The target is a tetratricopeptide repeat protein from Orientia tsutsugamushi.

Target sequence: MLANKYFSKGNSFFQLRKYQKAIKNFDIAIKYQPDDAEAYFNKGIALKELGQHQEAIRNFGTAYSIQTR

Starting antibody Fv, with each chain numbered sequentially: VH: QVQLVESGGGVVRPGRSLRLSCAASGFTFSDYLMNWVRQAPGKGLEWVAYIRPDGSTKYYRDSVKGRFTISRDDSKNTLYLQMNSLRTEDTAVYYCARAEVYEWPGYYFSMPMDVWGLGTTVTVSS VL: DIVMTQSPLSLSVTPGEPASISCRSSQSVQLGNFKNFLDWYLQKPGHSPQLLIYLAILRASGVPDRFSGSGSGTEYTLKISRVEAEDVGVYYCMQRFREPYTFGQGTKLEIK

Structure prediction before any mutation:
């Protein structure tokens, strides 16, 4: 419930190209649901858009790890 | 600026060979998966091949397997397509395109083709 | 091979009006219930293709907000909320879920 709320907010900020705000909301969503592969993946895309490539790789890796369990 | 420029196109008869080059600048070429995509006159886009940053993992569409070889020389920031035994159906504009890749222990995926070259024209006619 | 089928193949739109292009795949291009490996490209007349939408829904850098993507599994849609003259060209969907990568036939968008 709260995880979905913050995930949706993160997506809304991402669509507005407000990547830092998107990441903040994805982090809150992850706090409530730590196994949400979509939240990690979308955070990774936002980090990539900010030029934070190593952090993007870590979040992509976490998403794929969850998805392949 | 990020740029890809193809060259090596020309007019040849069936059975002959051509080597296409794609010169890259403005980015770290060795980090990218590279694609060749072609477009026959008046037709749609057709994916031809890709090569991963490792230089050895390659995939081809079936119609060019055994005839075309994709390769890269990261020291020259250049992608190649060696096209042997050319056929009239290989007539097309050939584009190179880059894709970001992400690799972490246990996974690998590529992003879409975000930058394309201008194309080089290959005409195979008898 | 995964066959990508676009409809319509041609579309004529009055400036300011919406446009919608469908893309259907012969099999799912979605990884589980996760991401859809479906991209949209625009080829403007006389130009190389350019990326518009990736992973079905994400706008590429520099792409105007009037472009949006949706869909999952085997059915995907590109929408333009208000068509402008600069949107003229051929739109392609492409799957990169499984090699060989395959494009749809293209949808030619023209201004009425």
């Amino acid at each position: 419930m709260l995880a979905n709320k913050y995930f949706s907010k993160g997506n809304s900020f991402f669509q507005l190209r407000k990547y830092q705000k998107a990441i903040k909301n994805f982090d809150i969503a992850i706090k409530y649901q730590p196994d949400d592969a979509e939240a990690y993946f979308n955070k990774g895309i936002a980090l990539k858009e900010l030029g934070q490539h190593q952090e993007a790789i870590r979040n992509f890796g976490t998403a794929y790890s969850i998805q392949t369990r | 600026q990020v740029q890809l420029v193809e060259s090596g196109g020309g007019v040849v008869r069936p059975g002959r060979s051509l080597r296409l080059s794609c010169a890259a600048s403005g980015f770290t070429f060795s980090d990218y998966l590279m694609n060749w995509v072609r477009q026959a006159p008046g037709k749609g886009l057709e994916w031809v091949a890709y090569i991963r940053p490792d230089g050895s993992t390659k995939y081809y569409r079936d119609s060019v397997k055994g005839r075309f070889t994709i390769s890269r020389d990261d020291s020259k920031n250049t992608l190649y397509l060696q096209m042997n035994s050319l056929r009239t159906e290989d007539t097309a504009v050939y584009y190179c395109a880059r894709a970001e890749v992400y690799e972490w222990p246990g996974y690998y995926f590529s992003m879409p083709m975000d930058v394309w070259g201008l194309g080089t024209t290959v005409t195979v006619s008898s | 091979d995964i066959v990508m089928t676009q409809s319509p193949l041609s579309l004529s739109v009055t400036p300011g009006e919406p446009a919608s292009i469908s893309c259907r795949s012969s099999q799912s291009v979605q990884l589980g219930n996760f991401k859809n490996f479906l991209d949209w490209y625009l080829q403007k007349p006389g130009h190389s293709p350019q990326l518009l939408i990736y992973l079905a829904i994400l706008r590429a850098s520099g792409v105007p907000d009037r472009f949006s993507g949706s869909g999952s599994g085997t059915e995907y849609t590109l929408k333009i909320s208000r068509v402008e003259a600069e949107d003229v060209g051929v739109y392609y969907c492409m799957q990169r879920f499984r090699e060989p990568y395959t494009f749809g036939q293209g949808t030619k968008l023209e201004i009425k």

All structures and binding effects described here are computed, and would need experiments to confirm them.

The first mutant carries light-chain K35M, which is predicted to enhance binding. In CDR-L1, the lysine forms a salt bridge with target E38, hydrogen-bonds to N42 and lies against F41. Methionine gives up the polar contacts, keeps F41 and reaches Y64. A slender, uncharged side chain may suit these aromatic rings better, though contacts also change elsewhere: light-chain Y54 gains a hydrogen bond to target E49, and heavy-chain M111 trades target I45 for F60. This mutant becomes the working design.

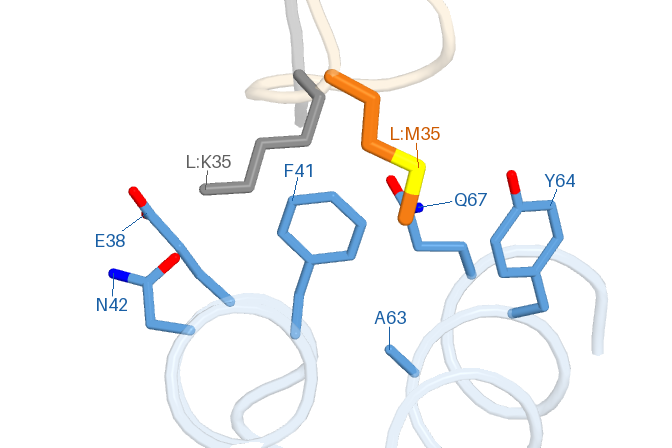
Light-chain K35M, with the old side chain in gray, the new one in orange and target residues, including E38, F41, N42 and Y64, in blue. The close-ups each come from a single predicted structure, whose polar contacts are dashed; the description keeps to bonds found in a majority of the models.

The heavy-chain F109R mutant is predicted to bind far less tightly than the working design. This CDR-H3 phenylalanine sits against an aromatic cluster on the target, made of F41, F60 and Y64. Arginine holds on to Y64 alone, and heavy-chain Y102 loses target K48, H53 and A56. The cluster probably needs the broad, nonpolar face of a ring, so F109 stays.

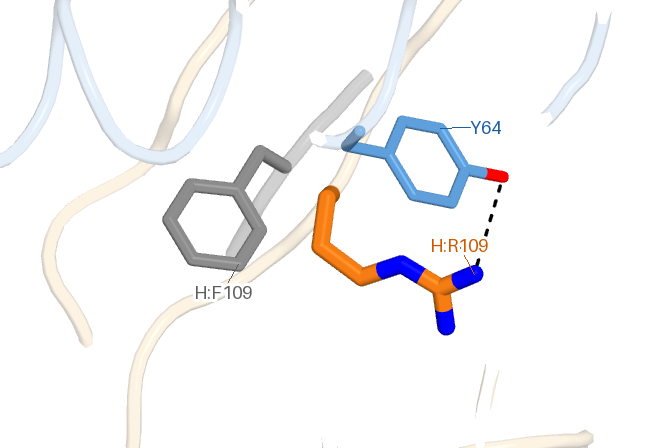
Heavy-chain F109R beside target Y64, with the old binder laid onto the new pose.

Should the binder carry light-chain F34K, its affinity is expected to fall sharply. The CDR-L1 phenylalanine covers target A37, E38, F41 and Q67. The mutant cannot be placed reliably on the target, so there are no new contacts to read, but losing the ring from that patch is a plausible cause. The swap is dropped.

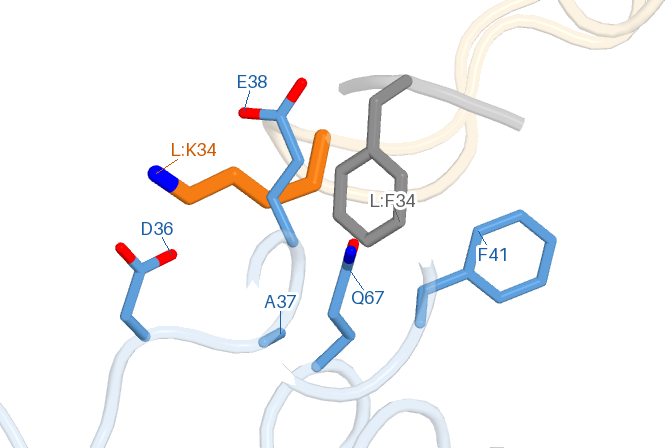
Light-chain F34K with target D36, A37, E38, F41 and Q67.

Light-chain A60K makes little difference to predicted binding. This CDR-L2 alanine hydrogen-bonds through its backbone to target R17, whereas the lysine only grazes that residue. Since the bond can go at no clear cost, it seems to contribute little. The working design keeps alanine.

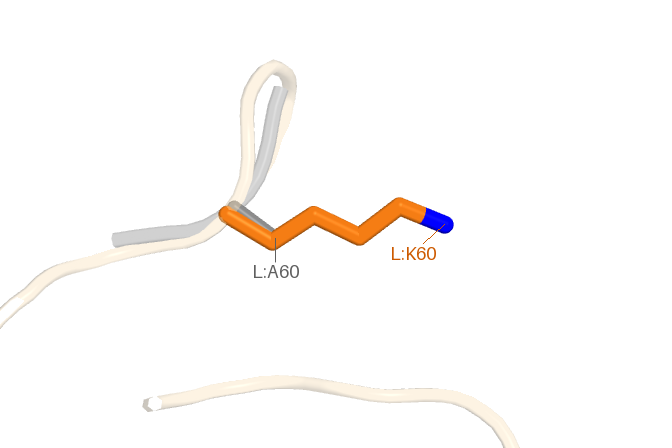
Light-chain A60K, with no target residue near enough to be drawn.

Here the swap is heavy-chain Y102R, and modelled binding is greatly diminished. The CDR-H3 tyrosine spreads across target K48, H53, A56, I57 and F60. Arginine would bring a positive charge to a largely nonpolar surface that already has a lysine at hand. That may explain the loss, although the mutant has no dependable pose in which to check it. Y102 is retained.

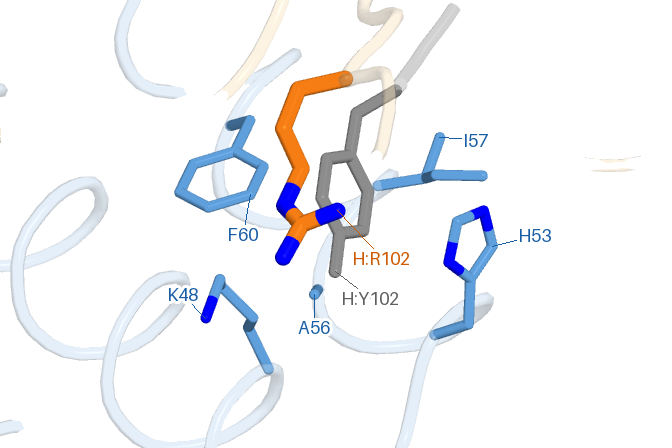
Heavy-chain Y102R laid onto the earlier design's pose, with target K48, H53, A56, I57 and F60.

With light-chain N33M, the binder is predicted to hold the target less tightly than the working design does. The CDR-L1 asparagine makes only glancing contact with target Q67, while the methionine forms a hydrogen bond to it through its own backbone. These contacts do not explain the decline, and an added hydrogen bond is evidently no guarantee of a better prediction. The swap is set aside.

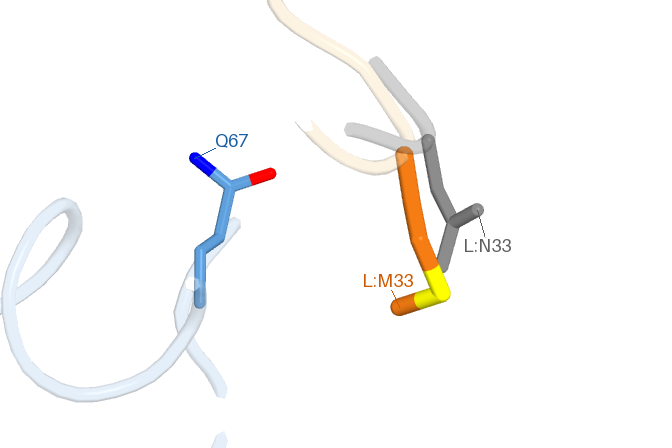
Light-chain N33M next to target Q67.

If the binder takes light-chain S61G, its computed affinity holds roughly steady. Serine and glycine alike merely brush target R17 from CDR-L2. As with the neighboring position 60, this stretch of the loop appears to lie at the margin of the interface. The serine stays.

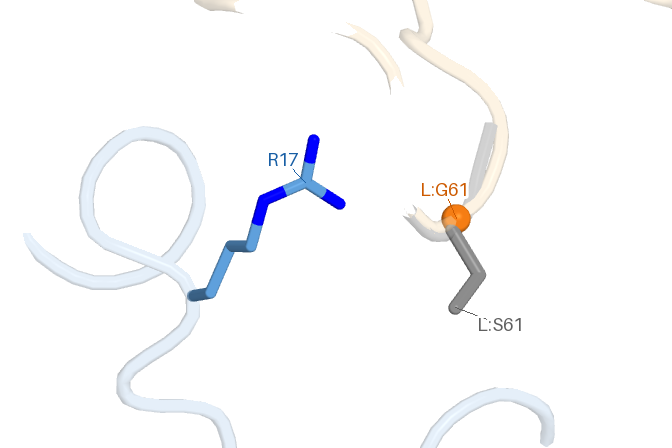
Light-chain S61G next to target R17.

Heavy-chain E100D makes predicted binding worse. The CDR-H3 glutamate forms a salt bridge with target K48, but aspartate loses that bridge and only skims H53. Heavy-chain Y102 also comes away from target A56. Aspartate has the same charge on a side chain one methylene shorter, so the likely problem is reach. The working design keeps E100.

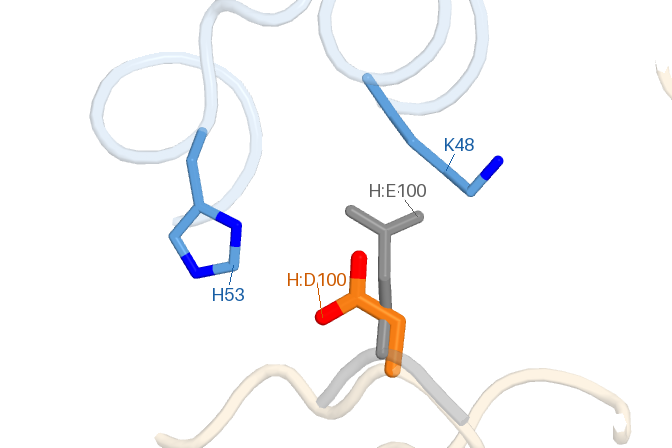
Heavy-chain E100D with target K48 and H53.

Next comes heavy-chain M111E, which diminishes binding in the prediction. This CDR-H3 methionine rests against target K48 and F60. Glutamate forms a salt bridge with K48 and touches I57, and the binder shifts on the target. Light-chain L31 and F37 gain contacts, but heavy-chain E100 loses its own bridge to target K48, and heavy-chain Y102 leaves target K48 and H53. The new charge pair seems only to replace an existing one while disturbing the packing nearby. The swap is not kept.

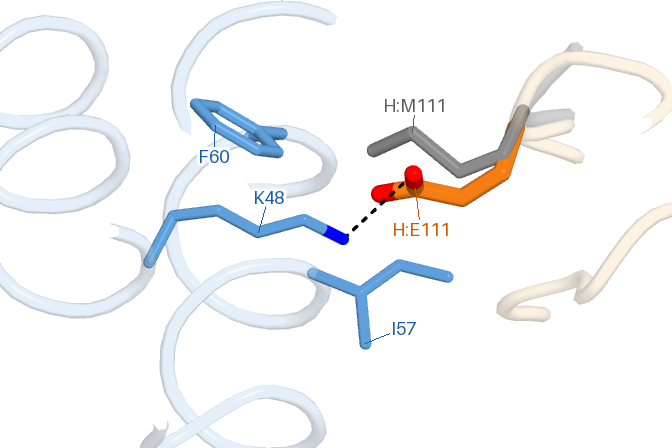
Heavy-chain M111E with target K48, I57 and F60, the old binder laid onto the new pose.

The light-chain F34I mutant is computed to bind much less tightly than the working design. Isoleucine meets the same target residues as phenylalanine, namely A37, E38, F41 and Q67, so the list of neighbors does not account for the drop. Together with the lysine result, it suggests that this site depends on the size and flatness of the ring, which a smaller, branched side chain cannot supply. F34 remains.

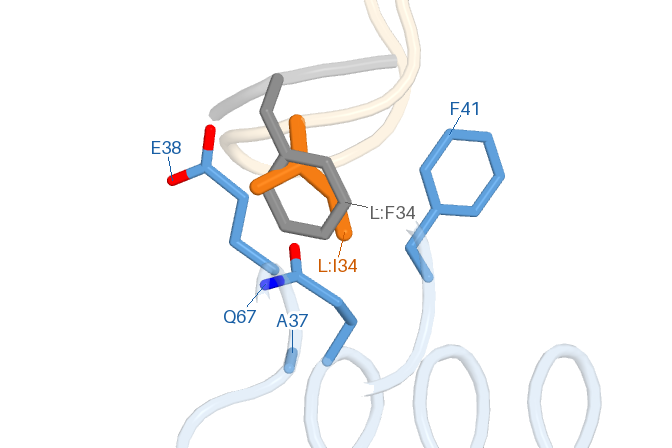
Light-chain F34I with target A37, E38, F41 and Q67.

Should the binder carry heavy-chain V101T, its affinity is expected to stay about level. The backbone of this CDR-H3 valine hydrogen-bonds to target H53, while threonine is left in faint contact with it. The two side chains have nearly the same shape, which may be why the swap matters so little. Valine is retained.

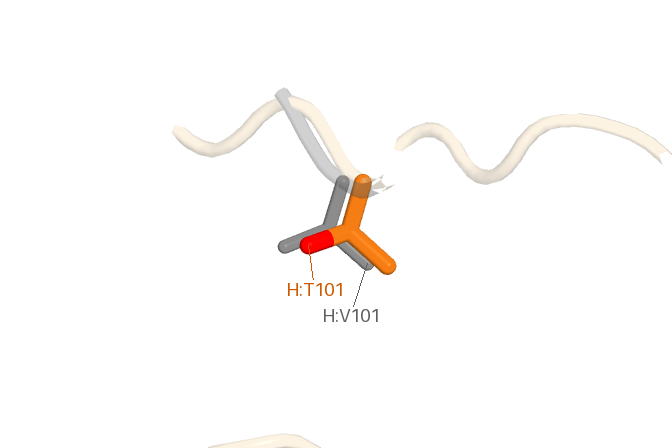
Heavy-chain V101T, with no target residue close enough to appear.

Heavy-chain F109E makes modelled binding far worse. It removes the ring that lies against target F41, F60 and Y64, and no trustworthy pose emerges for the mutant. Glutamate offers no aromatic surface, and its charge would presumably be costly to bury among those rings. The working design is unchanged.

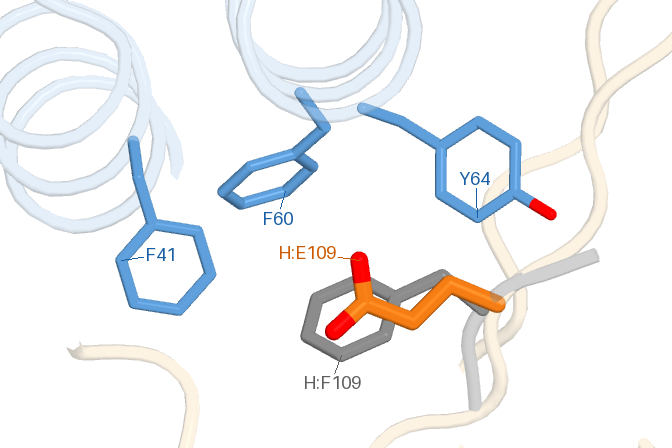
Heavy-chain F109E with target F41, F60 and Y64.

Here the mutant is heavy-chain Y107G, and predicted binding is enhanced. The CDR-H3 tyrosine leans on target G61 and Y64, whereas glycine makes no lasting contact with the target. Heavy-chain M111 also loses target F60. Lost contacts alone do not explain a gain. One possibility is that removing a bulky ring, or adding glycine's backbone freedom, lets the loop settle more comfortably. The swap joins light-chain K35M in the working design.

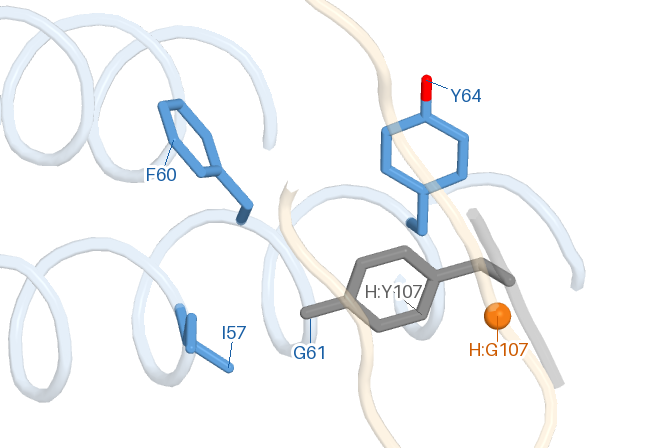
Heavy-chain Y107G with target I57, F60, G61 and Y64.

The heavy-chain F109Q mutant is predicted to bind far more weakly than this updated working design. Glutamine keeps target Y64 but loses F41 and F60. Along the loop, heavy-chain Y102 parts from target H53, and heavy-chain W104 from target I57. Because glutamine is neutral, charge alone cannot account for the losses at this position, and the missing ring is the likelier common cause. F109 stays.

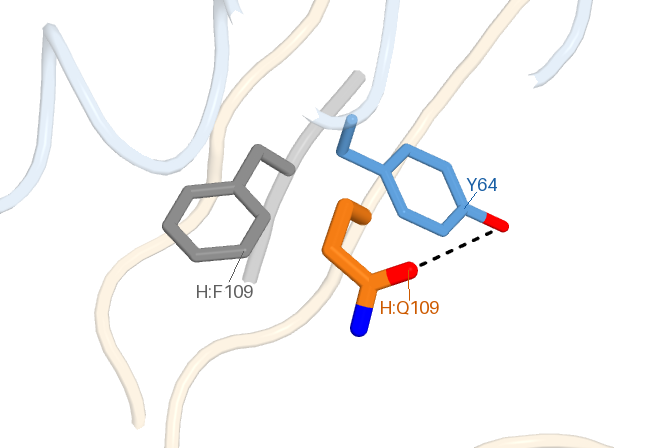
Heavy-chain F109Q beside target Y64, with the old binder laid onto the new pose.

If the binder carries heavy-chain W104E, its computed affinity rises sharply. The CDR-H3 tryptophan lies across target I57, F60, G61 and Y64. Glutamate instead sits against S65 and hydrogen-bonds to it, and the binder moves into a different pose. Heavy-chain E100 gains a hydrogen bond to target Q54 and contact with I57, while heavy-chain Y102 leaves target K48, H53 and I57 for R58. A serine hydroxyl is a good partner for a carboxylate, but the gain may owe as much to the rearrangement that follows removal of the large indole ring. The swap is carried into the working design.

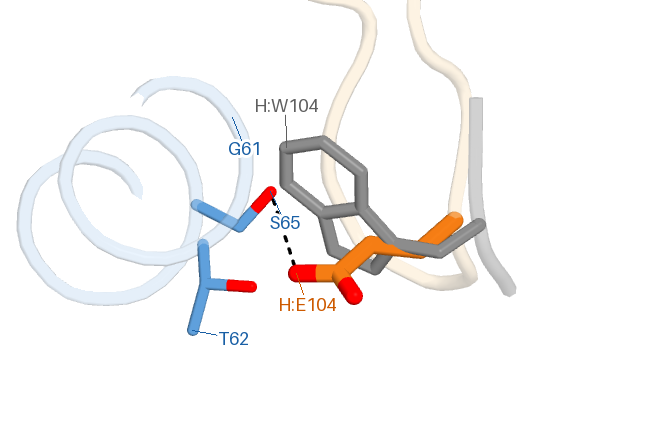
Heavy-chain W104E with target G61, T62 and S65, the old binder laid onto the new pose.

Light-chain M35L makes predicted binding much worse. In the current pose, methionine touches target F41, A63 and Y64. Leucine keeps the aromatic neighbors but misses A63, and light-chain L31 loses target T68. Both side chains are nonpolar, so shape is the probable difference: flexible, unbranched methionine may thread toward A63 where forked leucine cannot. M35 is kept.

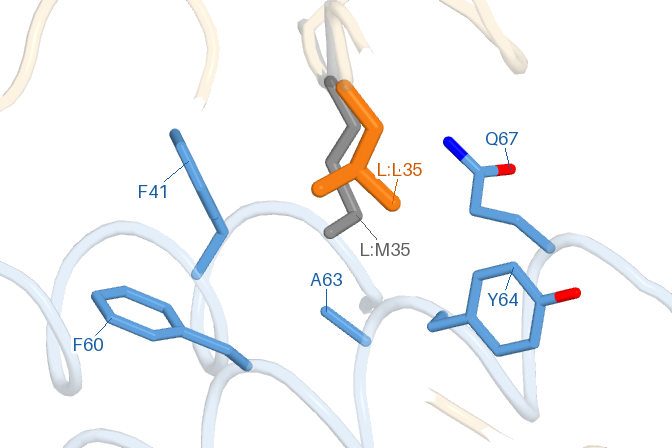
Light-chain M35L with target F41, F60, A63, Y64 and Q67.

With heavy-chain F109I, modelled binding is greatly diminished. The phenylalanine now rests on target F60, G61 and Y64. Isoleucine retains G61 and Y64 but loses F60, and heavy-chain E104 loses both its hydrogen bond and its packing with target S65. Even a nonpolar replacement falls short, which suggests that the ring itself is needed, perhaps also to position the rest of the loop. The swap is dropped.

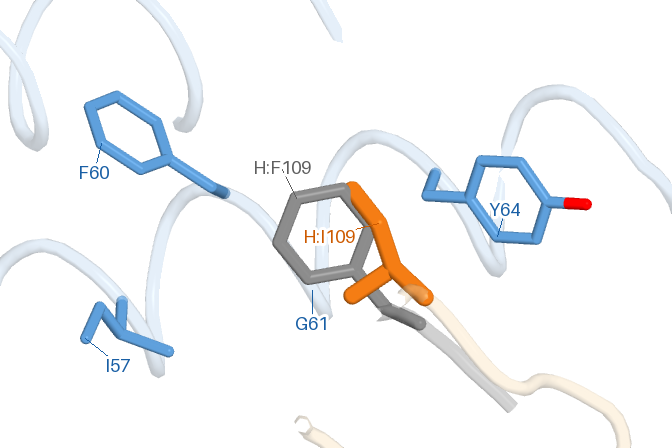
Heavy-chain F109I with target I57, F60, G61 and Y64.

The light-chain R59Q mutant is predicted to bind about as tightly as the working design. In the present pose, this CDR-L2 residue hydrogen-bonds to target K48 through its backbone, and glutamine does the same. A backbone contact can survive a change of side chain, which probably explains the tolerance. Arginine stays.

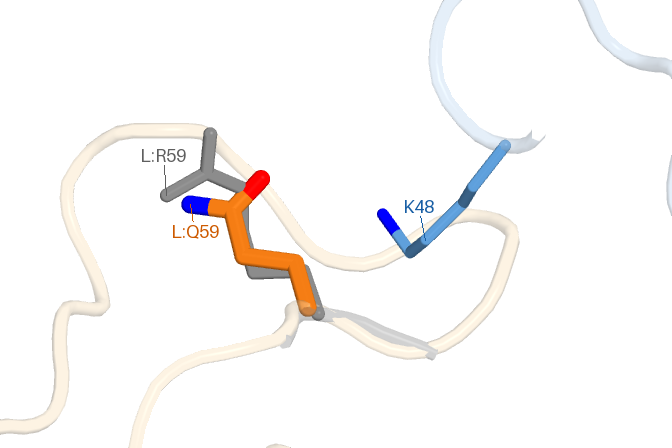
Light-chain R59Q next to target K48.

The best design overall combines light-chain K35M with heavy-chain Y107G and W104E. It is predicted to bind far better than the start, and its interface is modelled with confidence.

Final sequence: VH: QVQLVESGGGVVRPGRSLRLSCAASGFTFSDYLMNWVRQAPGKGLEWVAYIRPDGSTKYYRDSVKGRFTISRDDSKNTLYLQMNSLRTEDTAVYYCARAEVYEEPGGYFSMPMDVWGLGTTVTVSS VL: DIVMTQSPLSLSVTPGEPASISCRSSQSVQLGNFMNFLDWYLQKPGHSPQLLIYLAILRASGVPDRFSGSGSGTEYTLKISRVEAEDVGVYYCMQRFREPYTFGQGTKLEIK

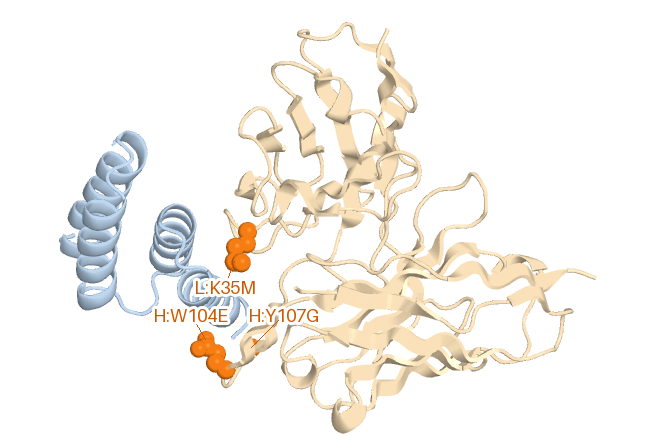
The whole final complex, with the target in pale blue, the binder in pale orange and the side chains that differ from the start as orange spheres.

Against this target, the predictions favor closely fitted nonpolar side chains on the helical surface around F41, F60 and Y64. Heavy-chain position 109 does best with phenylalanine against target F60, G61 and Y64, and light-chain position 34 with phenylalanine against target A37, E38, F41 and Q67. Light-chain position 35 prefers methionine, which reaches target F41, A63 and Y64, to either lysine or leucine. Light-chain L31, F37, Y54 and L58 add further packing, though no swap tests them.

Along the target's stretch from H53 to S65, the favored CDR-H3 mixes polar contacts with packing. Heavy-chain E104 pairs with target S65, and heavy-chain E100 hydrogen-bonds to target H53 and Q54. Heavy-chain Y102 lies on target R58 and G61, and heavy-chain M111 on target I57. The preferences for glutamate at 100, tyrosine at 102 and methionine at 111 come from the earlier pose, so they are less certain in the final one. Large rings are not favored everywhere, since heavy-chain positions 104 and 107 both do better without them.

The predictions argue against charged, polar or branched replacements for heavy-chain F109, and against lysine or isoleucine for light-chain F34. They also disfavor shortening heavy-chain E100, placing arginine at heavy-chain 102 or glutamate at 111, and putting methionine at light-chain 33. The swaps tried at light-chain 59 to 61 and heavy-chain 101, where contact is slight or made through the backbone, leave predicted binding much as it is.